# Redesigning an antibody against 8-oxo-dGTP diphosphatase

The target, 8-oxo-dGTP diphosphatase: MAYTYKYPRPAVTADCIVITRESEPKVLLIRRGREPFKGGWAFPGGFMNMDETTEQCAIRELKEETGLQISNIQQIGAYSKVDRDPRGRTVTVAYLAIVDEPIAVTGQDDAAKAEWWTISDLPHLAFDHYDIIQDAIRTYKEIVK

The starting antibody Fv, with heavy (H:) and light (L:) chains each numbered sequentially: VH: EVKLQQSGAELVMPGASVKMSCKASGYDITDFAIHWVKQRPGQGLEWIGAIEPSYGGTSYNQKFKGKATLTVDESSSTAYMQLSSLTSEDSAVYYCARGGIFFRYWGQGTTLTVSS VL: DIVMTQSQKFMSTSVGDRVSVTCKASQNISYRLAWYQQKPGQSPKALIYSASFRASGVPDRFTGSGSGTDFTLTISNVQSEDLAKYFCQQVNSSSATFGGGTKLEIK

The two are predicted to dock like this:
Amino acid sequence: MAYTYKYPRPAVTADCIVITRESEPKVLLIRRGREPFKGGWAFPGGFMNMDETTEQCAIRELKEETGLQISNIQQIGAYSKVDRDPRGRTVTVAYLAIVDEPIAVTGQDDAAKAEWWTISDLPHLAFDHYDIIQDAIRTYKEIVK
Amino acid sequence: EVKLQQSGAELVMPGASVKMSCKASGYDITDFAIHWVKQRPGQGLEWIGAIEPSYGGTSYNQKFKGKATLTVDESSSTAYMQLSSLTSEDSAVYYCARGGIFFRYWGQGTTLTVSS
Amino acid sequence: DIVMTQSQKFMSTSVGDRVSVTCKASQNISYRLAWYQQKPGQSPKALIYSASFRASGVPDRFTGSGSGTDFTLTISNVQSEDLAKYFCQQVNSSSATFGGGTKLEIK
């Protein structure tokens, strides 16, 4: 049985945008293994548990879906458009991680595949992730100056 | 090499329908949305809509809902746009473009002429 | 829906000059803007993405700036081959709308 609340409450997710410090930067994407957007590309991420922060969620989901263990992450922002997630009312908090070069990854958990994609030639992204990646690129450029 | 090859020019009567194609090669079509863009002579670019081949999901500019229908055939790597109930206002060049945070690859355009 | 407005339909300039093409969004779009060049008889060619990053192969004389609602494409040291129509475009997860375009004429 689901939780019952007196007032409506959005779910919270966290996403981790991992970008390489290369001259042609790459971002880590996972190919989704379940609906919505099954077979599409997205950032590693998922629903926040009741006993963790959004930062802890981003780190945990990154490891669960890709095998990467990265804890030095920076919050980009919150994304709260009403219809961004077809599963229901969902707010996501996005985090940026920067690595020097692509690290070996393996799609795990609900991710059918994990791959590094060149930022200037991205595939179609699930949810509102096109909005998020453009903000992430801006933050990345400010950091790696 | 990424290429988007569009079907040839069309000359049609008012009230008819037309279906034009955009054949993708050099990449996995299931990874990218295909966008469609209208350009009347001497006018600007007008976004019509997009189709995501993996989900069959579509999005449309409100102006083109009911006018344009977007489909894709993954087995032939070909996207299609059907325009219905044609009028002289539909006479234009129609481009397909591969989606992204910007449109790097464009088709050569299909010229549609609706005689009036 | 987001409306992109390019208030100047035509601009005239000379080789060697500096020209600025402007674009205004009907609402805050952060940095989610691209610029395109379209020469007569050709498909559009991307110049700038995410407001200020040049697409591969685009000369340094093309620069993009701005955020929020006001954006500018600047062409320094204008060349004769820059005779073209220039379009801004917002791209988000649900739409990809264009400005009306600015035709640059070279004297």
């Amino acid at each position: 049985m689901a939780y019952t609340y007196k007032y409506p409450r959005p779910a919270v997710t966290a996403d981790c945008i991992v970008i390489t410090r290369e001259s042609e930067p790459k971002v880590l994407l996972i190919r989704r293994g379940r609906e919505p957007f099954k077979g599409g590309w997205a950032f590693p991420g998922g629903f926040m548990n009741m006993d963790e922060t959004t930062e802890q969620c981003a780190i945990r989901e990154l490891k669960e879906e890709t095998g990467l263990q990265i804890s030095n992450i920076q919050q980009i922002g919150a994304y709260s458009k009403v219809d961004r997630d077809p599963r229901g009312r969902t707010v996501t908090v996005a985090y940026l991680a920067i690595v020097d070069e692509p690290i070996a990854v393996t799609g795990q958990d609900d991710a059918a595949k994990a791959e590094w994609w060149t930022i200037s030639d991205l595939p179609h992204l699930a949810f509102d992730h096109y909005d998020i990646i453009q903000d992430a690129i801006r933050t990345y450029k400010e950091i790696v100056k | 090499e990424v290429k988007l090859q569009q079907s040839g020019a069309e000359l049609v009567m008012p009230g008819a329908s037309v279906k034009m194609s955009c054949k993708a090669s050099g990449y996995d079509i299931t990874d990218f949305a295909i966008h469609w863009v209208k350009q009347r002579p001497g006018q600007g670019l007008e976004w019509i809509g997009a189709i995501e081949p993996s989900y069959g999901g579509t999005s449309y500019n409100q102006k083109f809902k009911g006018k344009a229908t977007l489909t894709v055939d993954e087995s032939s790597s070909t996207a299609y746009m059907q325009l219905s109930s044609l009028t002289s206002e539909d006479s234009a060049v129609y481009y397909c473009a591969r989606g992204g945070i910007f449109f790097r690859y464009w088709g050569q355009g299909t010229t549609l002429t609706v005689s009036s | 829906d987001i409306v992109m407005t390019q208030s100047q339909k035509f601009m005239s300039t000379s080789v060697g000059d500096r020209v600025s093409v402007t674009c205004k969004a009907s609402q805050n779009i952060s940095y989610r803007l691209a610029w395109y060049q379209q020469k007569p008889g050709q498909s559009p060619k991307a110049l700038i993405y995410s407001a200020s990053f040049r697409a591969s192969g685009v000369p340094d004389r093309f620069t993009g700036s701005g955020s929020g609602t006001d954006f500018t494409l600047t062409i320094s040291n204008v060349q004769s081959e820059d005779l073209a129509k220039y379009f801004c475009q917002q791209v988000n997860s649900s739409s990809a709308t264009f400005g009306g375009g600015t035709k640059l004429e070279i004297k």

All structures and binding outcomes here were predicted by computer, not measured.

## Design 1: L:S93T

L:S93T left the antibody an equally good predicted binder. In CDR-L3, L:Ser93 had hydrogen-bonded through its backbone to target Asp131. Threonine kept that bond, added a side-chain bond to the same aspartate and rested against target Asp128. The extra contacts brought no clear benefit, so the starting sequence remained the running best.

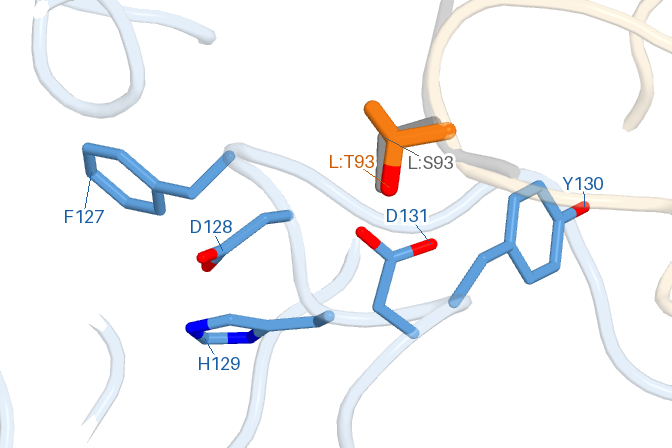
L:S93T, with the old side chain in gray, the new one in orange and target residues, including Asp128 and Asp131, in blue. Dashes in these pictures mark polar contacts in a single prediction; the discussion ignores those that don't recur across predictions.

## Design 2: H:D31N/H:R98D

Introduced together, H:D31N/H:R98D were a setback for predicted binding. In CDR-H1, asparagine reduced the salt bridge between H:Asp31 and target Arg31 to a hydrogen bond. In CDR-H3, H:Arg98 had paired with target Asp121, whereas aspartate found no lasting partner. Losing these charge pairs probably hurt, though the cost could not be assigned to either replacement. Both were dropped.

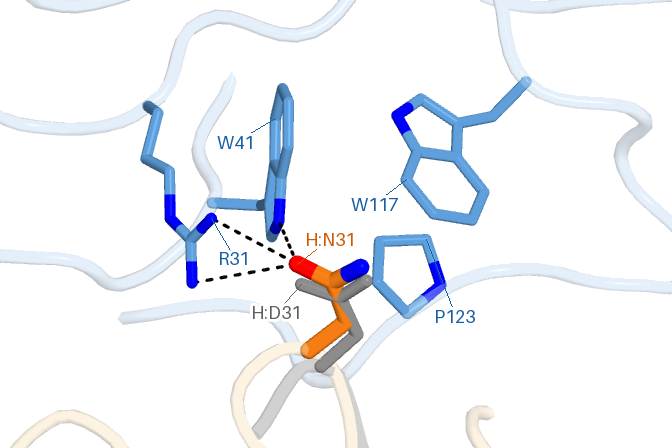
H:D31N beside target Arg31, Trp41 and Trp117.

## Design 3: H:Y55W/H:F102W

H:Y55W/H:F102W likely left complex formation unaffected, according to the prediction. In CDR-H2, H:Trp55 covered target Phe37, Gly40 and His124, as tyrosine had. In CDR-H3, H:Trp102 stayed against target Ser120 and added a hydrogen bond to its backbone. Losses elsewhere, including the salt bridge from L:Arg32 to target Asp135, may have offset that gain. Neither replacement was kept.

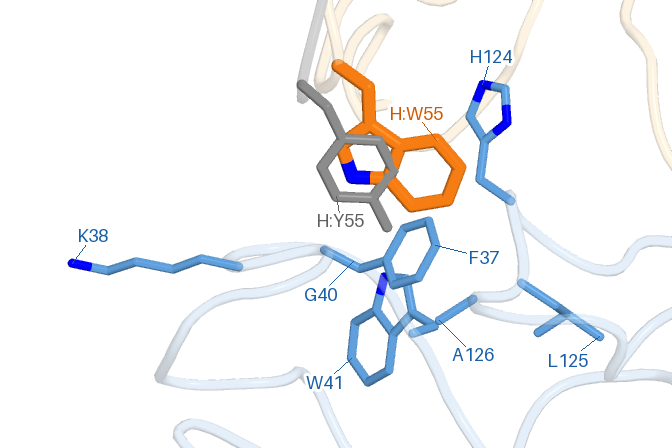
H:Y55W with target Phe37, Gly40 and His124.

## Design 4: H:D31S

H:D31S left predicted binding about as strong as before and was not adopted. Serine gave up the salt bridge to target Arg31 and the contact with Trp117, but preserved the hydrogen bonds to target Trp41 and the His124 backbone. Nearby H:Asp28 took over the pairing with Arg31, suggesting that CDR-H1 could compensate for the missing charge.

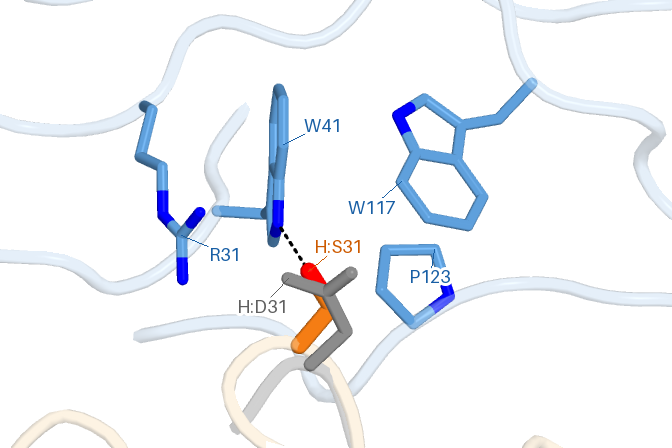
H:D31S near target Arg31, Trp41 and Trp117.

## Design 5: H:S54L/H:R104K

In this antibody, H:S54L/H:R104K was a neutral change for computed binding. Leucine in CDR-H2 settled against target Gly39, which serine had only grazed. Lysine in CDR-H3 kept the positive charge of H:Arg104 but lost its hydrogen bonds to target Ser120. Either these effects were small or they cancelled, and the running best stood.

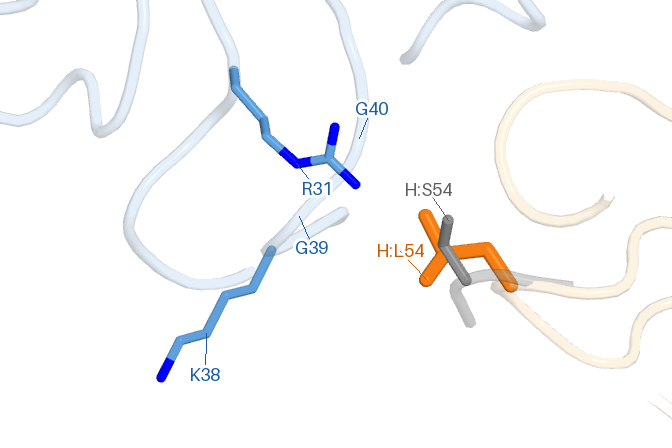
H:S54L alongside target Arg31, Lys38, Gly39 and Gly40.

## Design 6: H:F102Y/L:A55L

H:F102Y/L:A55L was predicted to favor complex formation, and this design became the running best. Tyrosine kept an aromatic ring against target Ser120 and added a hydroxyl that bonded to its backbone, while H:Arg104 lost its bonds to that serine. At L:55 in CDR-L2, neither alanine nor leucine made lasting contact with the target.

The new hydrogen bond was a tempting explanation, but tryptophan had bonded to the same backbone in design 3 without a net gain. Leucine may have helped indirectly, and neither replacement was tested alone.

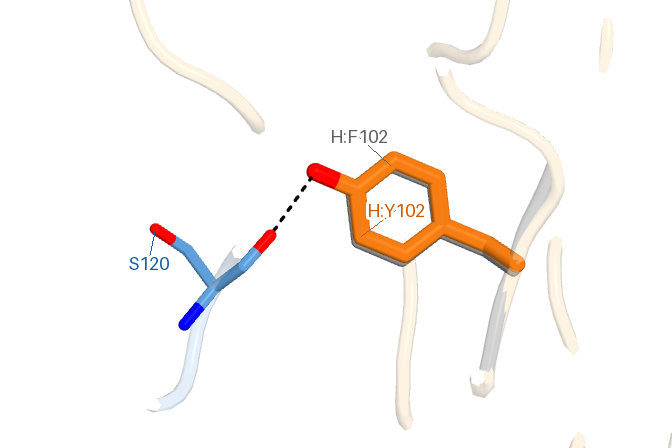
H:F102Y next to target Ser120.

## Design 7: H:I101F/L:F53Y

H:I101F/L:F53Y made the antibody a weaker predicted binder and was discarded. In CDR-H3, H:Ile101 had sat against target Tyr130 and Gln134. Phenylalanine also reached target Leu122, Ile133 and Ile137. In CDR-L2, L:Tyr53 kept the old ring's contacts with target Ile137, Arg138 and Lys141. The broader hydrophobic contact at H:101 looked attractive, but a rigid ring may have fitted poorly against the target helix.

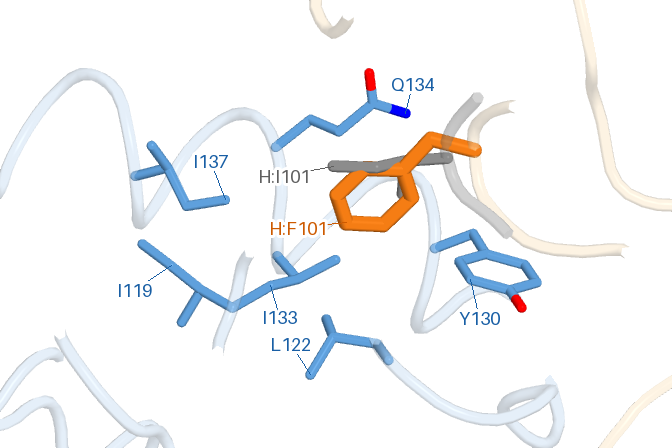
H:I101F among target Leu122, Tyr130, Ile133, Gln134 and Ile137.

## Design 8: H:T30I

Added to the running best, H:T30I was neutral for modelled binding and was not retained. The hydroxyl of H:Thr30 in CDR-H1 had hydrogen-bonded to target Arg31, which nonpolar isoleucine merely brushed. That bond appeared dispensable, perhaps because H:Asp31 already engaged the same arginine.

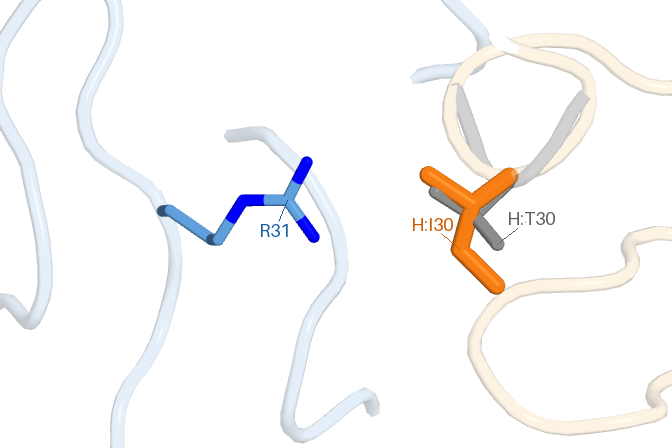
H:T30I beside target Arg31.

## Design 9: H:I101H

H:I101H likely disfavored complex formation, by the prediction. Histidine preserved isoleucine's contacts with target Tyr130 and Gln134, reached Leu122 and hydrogen-bonded to the Ile119 backbone. Partly burying a polar ring may have cost more than the bond repaid. Together with design 7, this suggested that a branched aliphatic side chain suited the site better than a ring. Isoleucine stayed.

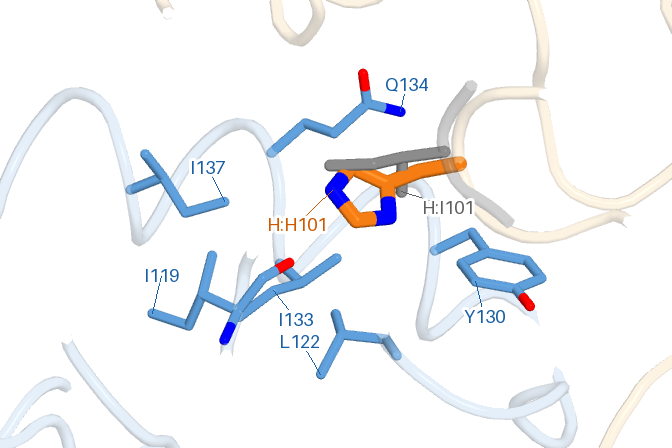
H:I101H with target Ile119, Leu122, Tyr130 and Gln134.

## Design 10: H:Y102K/L:N92Y

H:Y102K/L:N92Y left the antibody with weaker computed binding. Lysine still bonded to the backbone of target Ser120 but lacked the ring's packing. In CDR-L3, L:Asn92 had skimmed target Tyr130 and Asp131, while tyrosine made no persistent contact. The L:Arg32 salt bridge also shifted from target Asp135 to Asp131. Either the lost ring or the rearranged light-chain contacts could have been responsible, and both replacements were dropped.

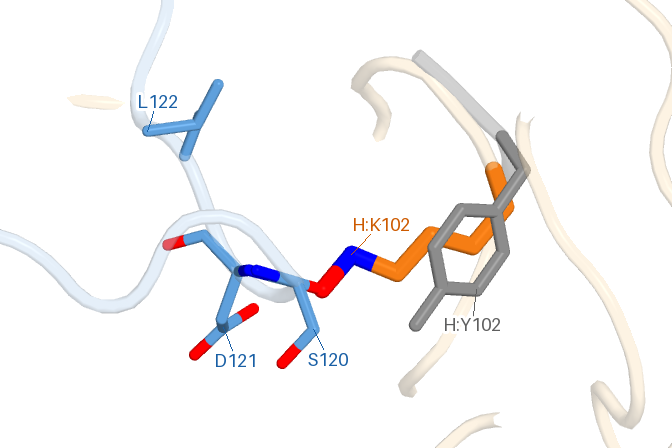
H:Y102K near target Ser120, Asp121 and Leu122.

## Design 11: H:E52L

H:E52L was a neutral replacement for predicted binding. Leucine lay against target His124, just as glutamate had from this CDR-H2 position. The contact therefore seemed not to need a negative charge. The running best was unchanged.

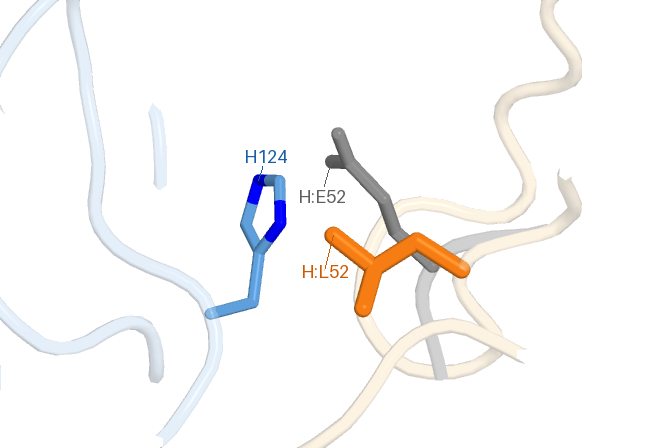
H:E52L next to target His124.

## Design 12: L:F53Y

L:F53Y was expected to leave complex formation unaffected and was set aside. Tyrosine stayed against target Arg138 and Lys141, gaining a hydrogen bond to the arginine but losing contact with Ile137. Since this replacement was tolerated alone, H:I101F became the likelier cause of the setback in design 7.

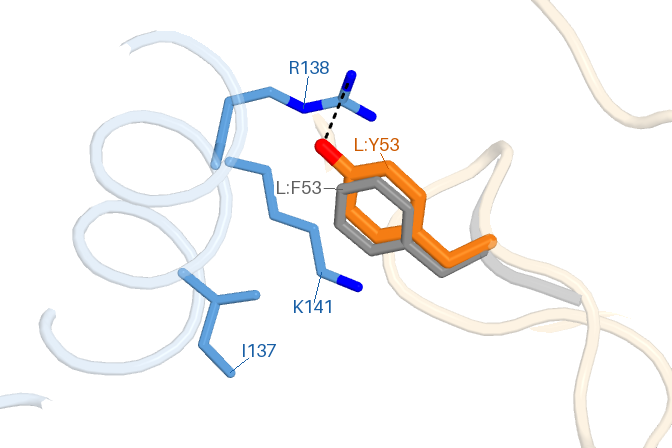
L:F53Y alongside target Ile137, Arg138 and Lys141.

## Design 13: H:D31Y/L:F53Q

H:D31Y/L:F53Q gave an equally good binder in the prediction. H:Tyr31 traded aspartate's polar bonds to target Arg31 and Trp41 for packing against them, while the backbone bond to target His124 survived. L:Gln53 still touched target Ile137 and Lys141 but no longer lay against Arg138. Ring contacts at H:31 may have made up for the lost interactions. Neither replacement was carried forward.

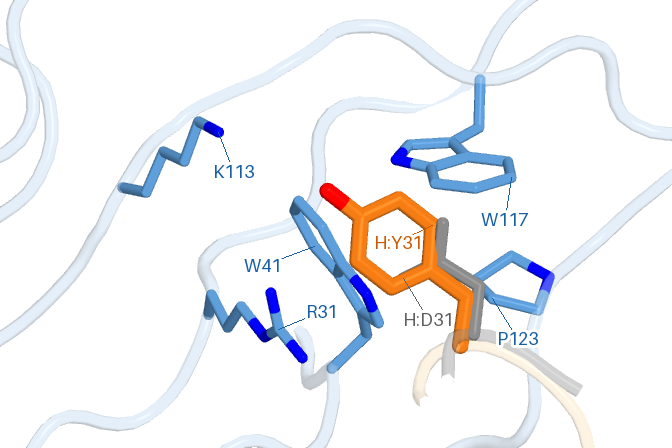
H:D31Y among target Arg31, Trp41 and Trp117.

## Design 14: L:S52D

Introduced into CDR-L2, L:S52D made no clear difference to modelled binding. Serine had hydrogen-bonded to target Arg138, and aspartate formed salt bridges with both Arg138 and Lys141. Surface charge pairs compete with water and often yield little net benefit, which may have been the case here. Serine was retained.

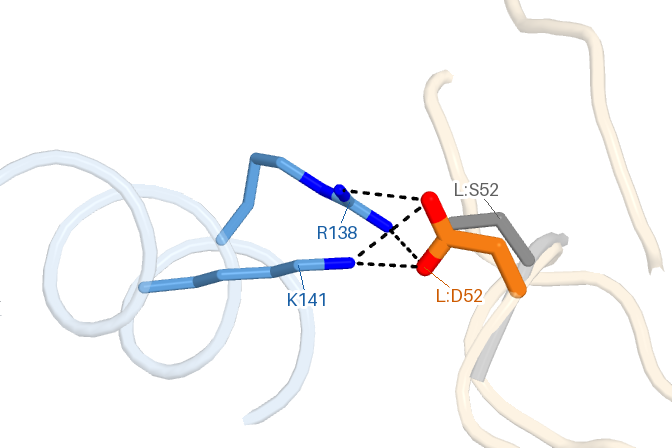
L:S52D with target Arg138 and Lys141.

## Design 15: H:Y55W/L:N92R

H:Y55W/L:N92R likely had little effect on complex formation, as computed. In the running best, H:Tyr55 leaned on target Phe37, and the larger tryptophan extended to Gly40 and His124. L:Arg92, like the asparagine before it, only grazed target Asp131. As in design 3, a bigger ring at H:55 brought no evident advantage, and the pair was left behind.

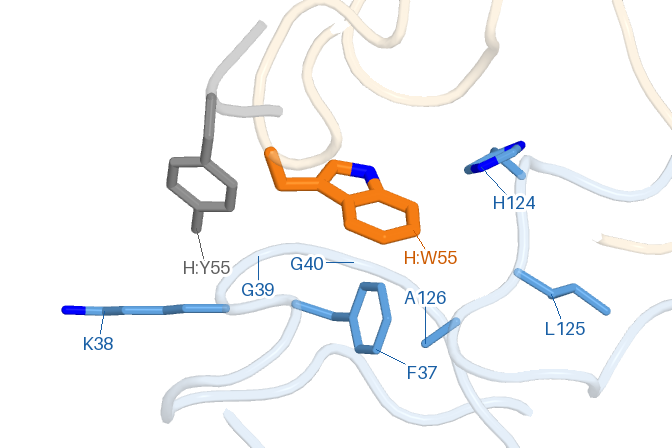
H:Y55W beside target Phe37, Gly40 and His124.

## Design 16: H:E52K

H:E52K left the antibody's predicted affinity about the same and was not kept. Despite its opposite charge, lysine rested on target His124 as glutamate had. Elsewhere, H:Thr30 lost its bond to target Arg31. With acidic, nonpolar and basic side chains all faring alike, H:52 appeared indifferent to charge.

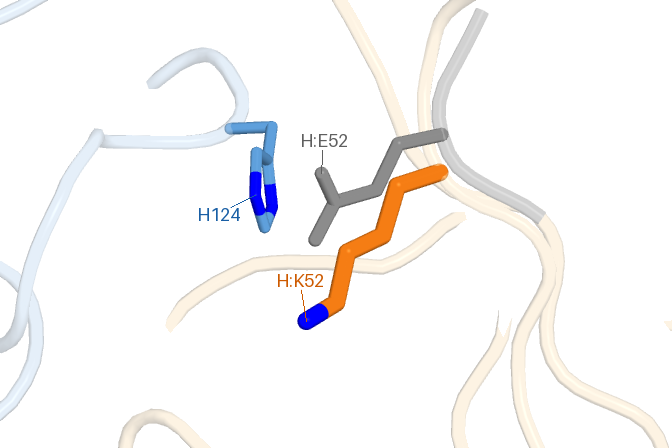
H:E52K near target His124.

## Design 17: L:R32Y

Introduced into CDR-L1, L:R32Y was an improvement for predicted binding and joined the running best. Arginine had lain against target Asp131 and Gln134, bonding to the Asp131 backbone and forming a salt bridge with Asp135. Tyrosine spread across these same residues and hydrogen-bonded to Asp135.

The gain came despite lost hydrogen bonds from L:Ser52 to target Arg138 and from the L:Val91 backbone to target Gln134. A flat ring with a polar tip may have fitted this helix face better than a flexible, strongly hydrated arginine.

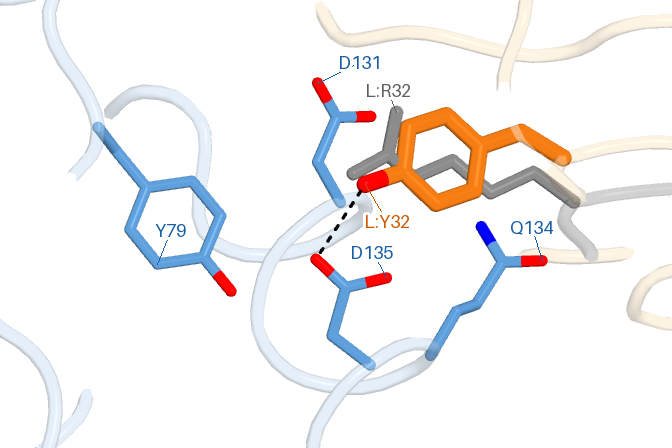
L:R32Y with target Tyr79, Asp131, Gln134 and Asp135.

## The resulting antibody

The best design overall carried H:F102Y/L:R32Y/L:A55L and was predicted to bind better than the starting antibody, with a confidently modelled interface.

Its sequence: VH: EVKLQQSGAELVMPGASVKMSCKASGYDITDFAIHWVKQRPGQGLEWIGAIEPSYGGTSYNQKFKGKATLTVDESSSTAYMQLSSLTSEDSAVYYCARGGIYFRYWGQGTTLTVSS VL: DIVMTQSQKFMSTSVGDRVSVTCKASQNISYYLAWYQQKPGQSPKALIYSASFRLSGVPDRFTGSGSGTDFTLTISNVQSEDLAKYFCQQVNSSSATFGGGTKLEIK

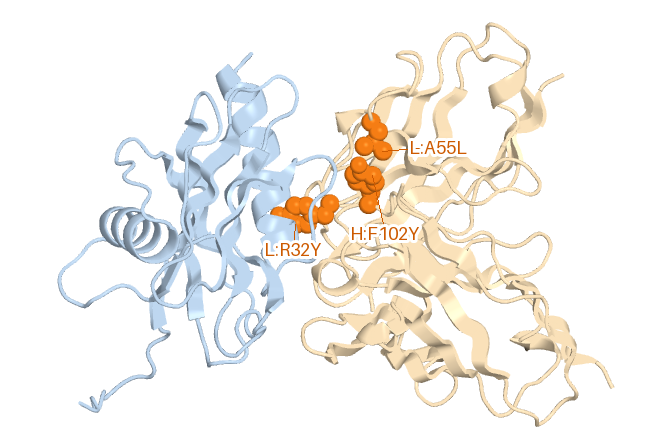
The whole final complex, with the target in pale blue, the antibody in pale orange and side chains that differ from the start as orange spheres.

## What this target wants from a binder

Along the target's helical surface from Tyr130 to Lys141, the predictions seemed to favor fit over charge matching. The clearest case was L:32, where tyrosine beat arginine even beside target Asp131 and Asp135. Isoleucine was preferred at H:101, against target Tyr130 and Gln134. L:Tyr31, L:Ser50 and L:Phe53 completed the cover of this surface, with L:53 also accepting tyrosine or, in a paired replacement, glutamine.

At the target loop around Ser120, the favored arrangement had H:Tyr102 bonding to the serine's backbone and H:Arg98 pairing with target Asp121. The tyrosine's benefit was seen only alongside L:Leu55. Nearby, H:Phe32 lay against target Trp117, Leu122 and Pro123, though it was never varied.

Other positions were more forgiving. H:Asp31 engaged target Arg31 and Trp41, but serine and tyrosine appeared tolerable, and every variant kept the backbone bond to target His124. H:52 accepted either charge or none, and H:55 took tyrosine or tryptophan against target Phe37.

The predictions argued against rings at H:101 and, less certainly because they came in pairs, against H:D31N/H:R98D and H:Y102K/L:N92Y. They also gave little reason to add hydrogen bonds or salt bridges for their own sake, as those at L:93 and L:52 left predicted binding where it was.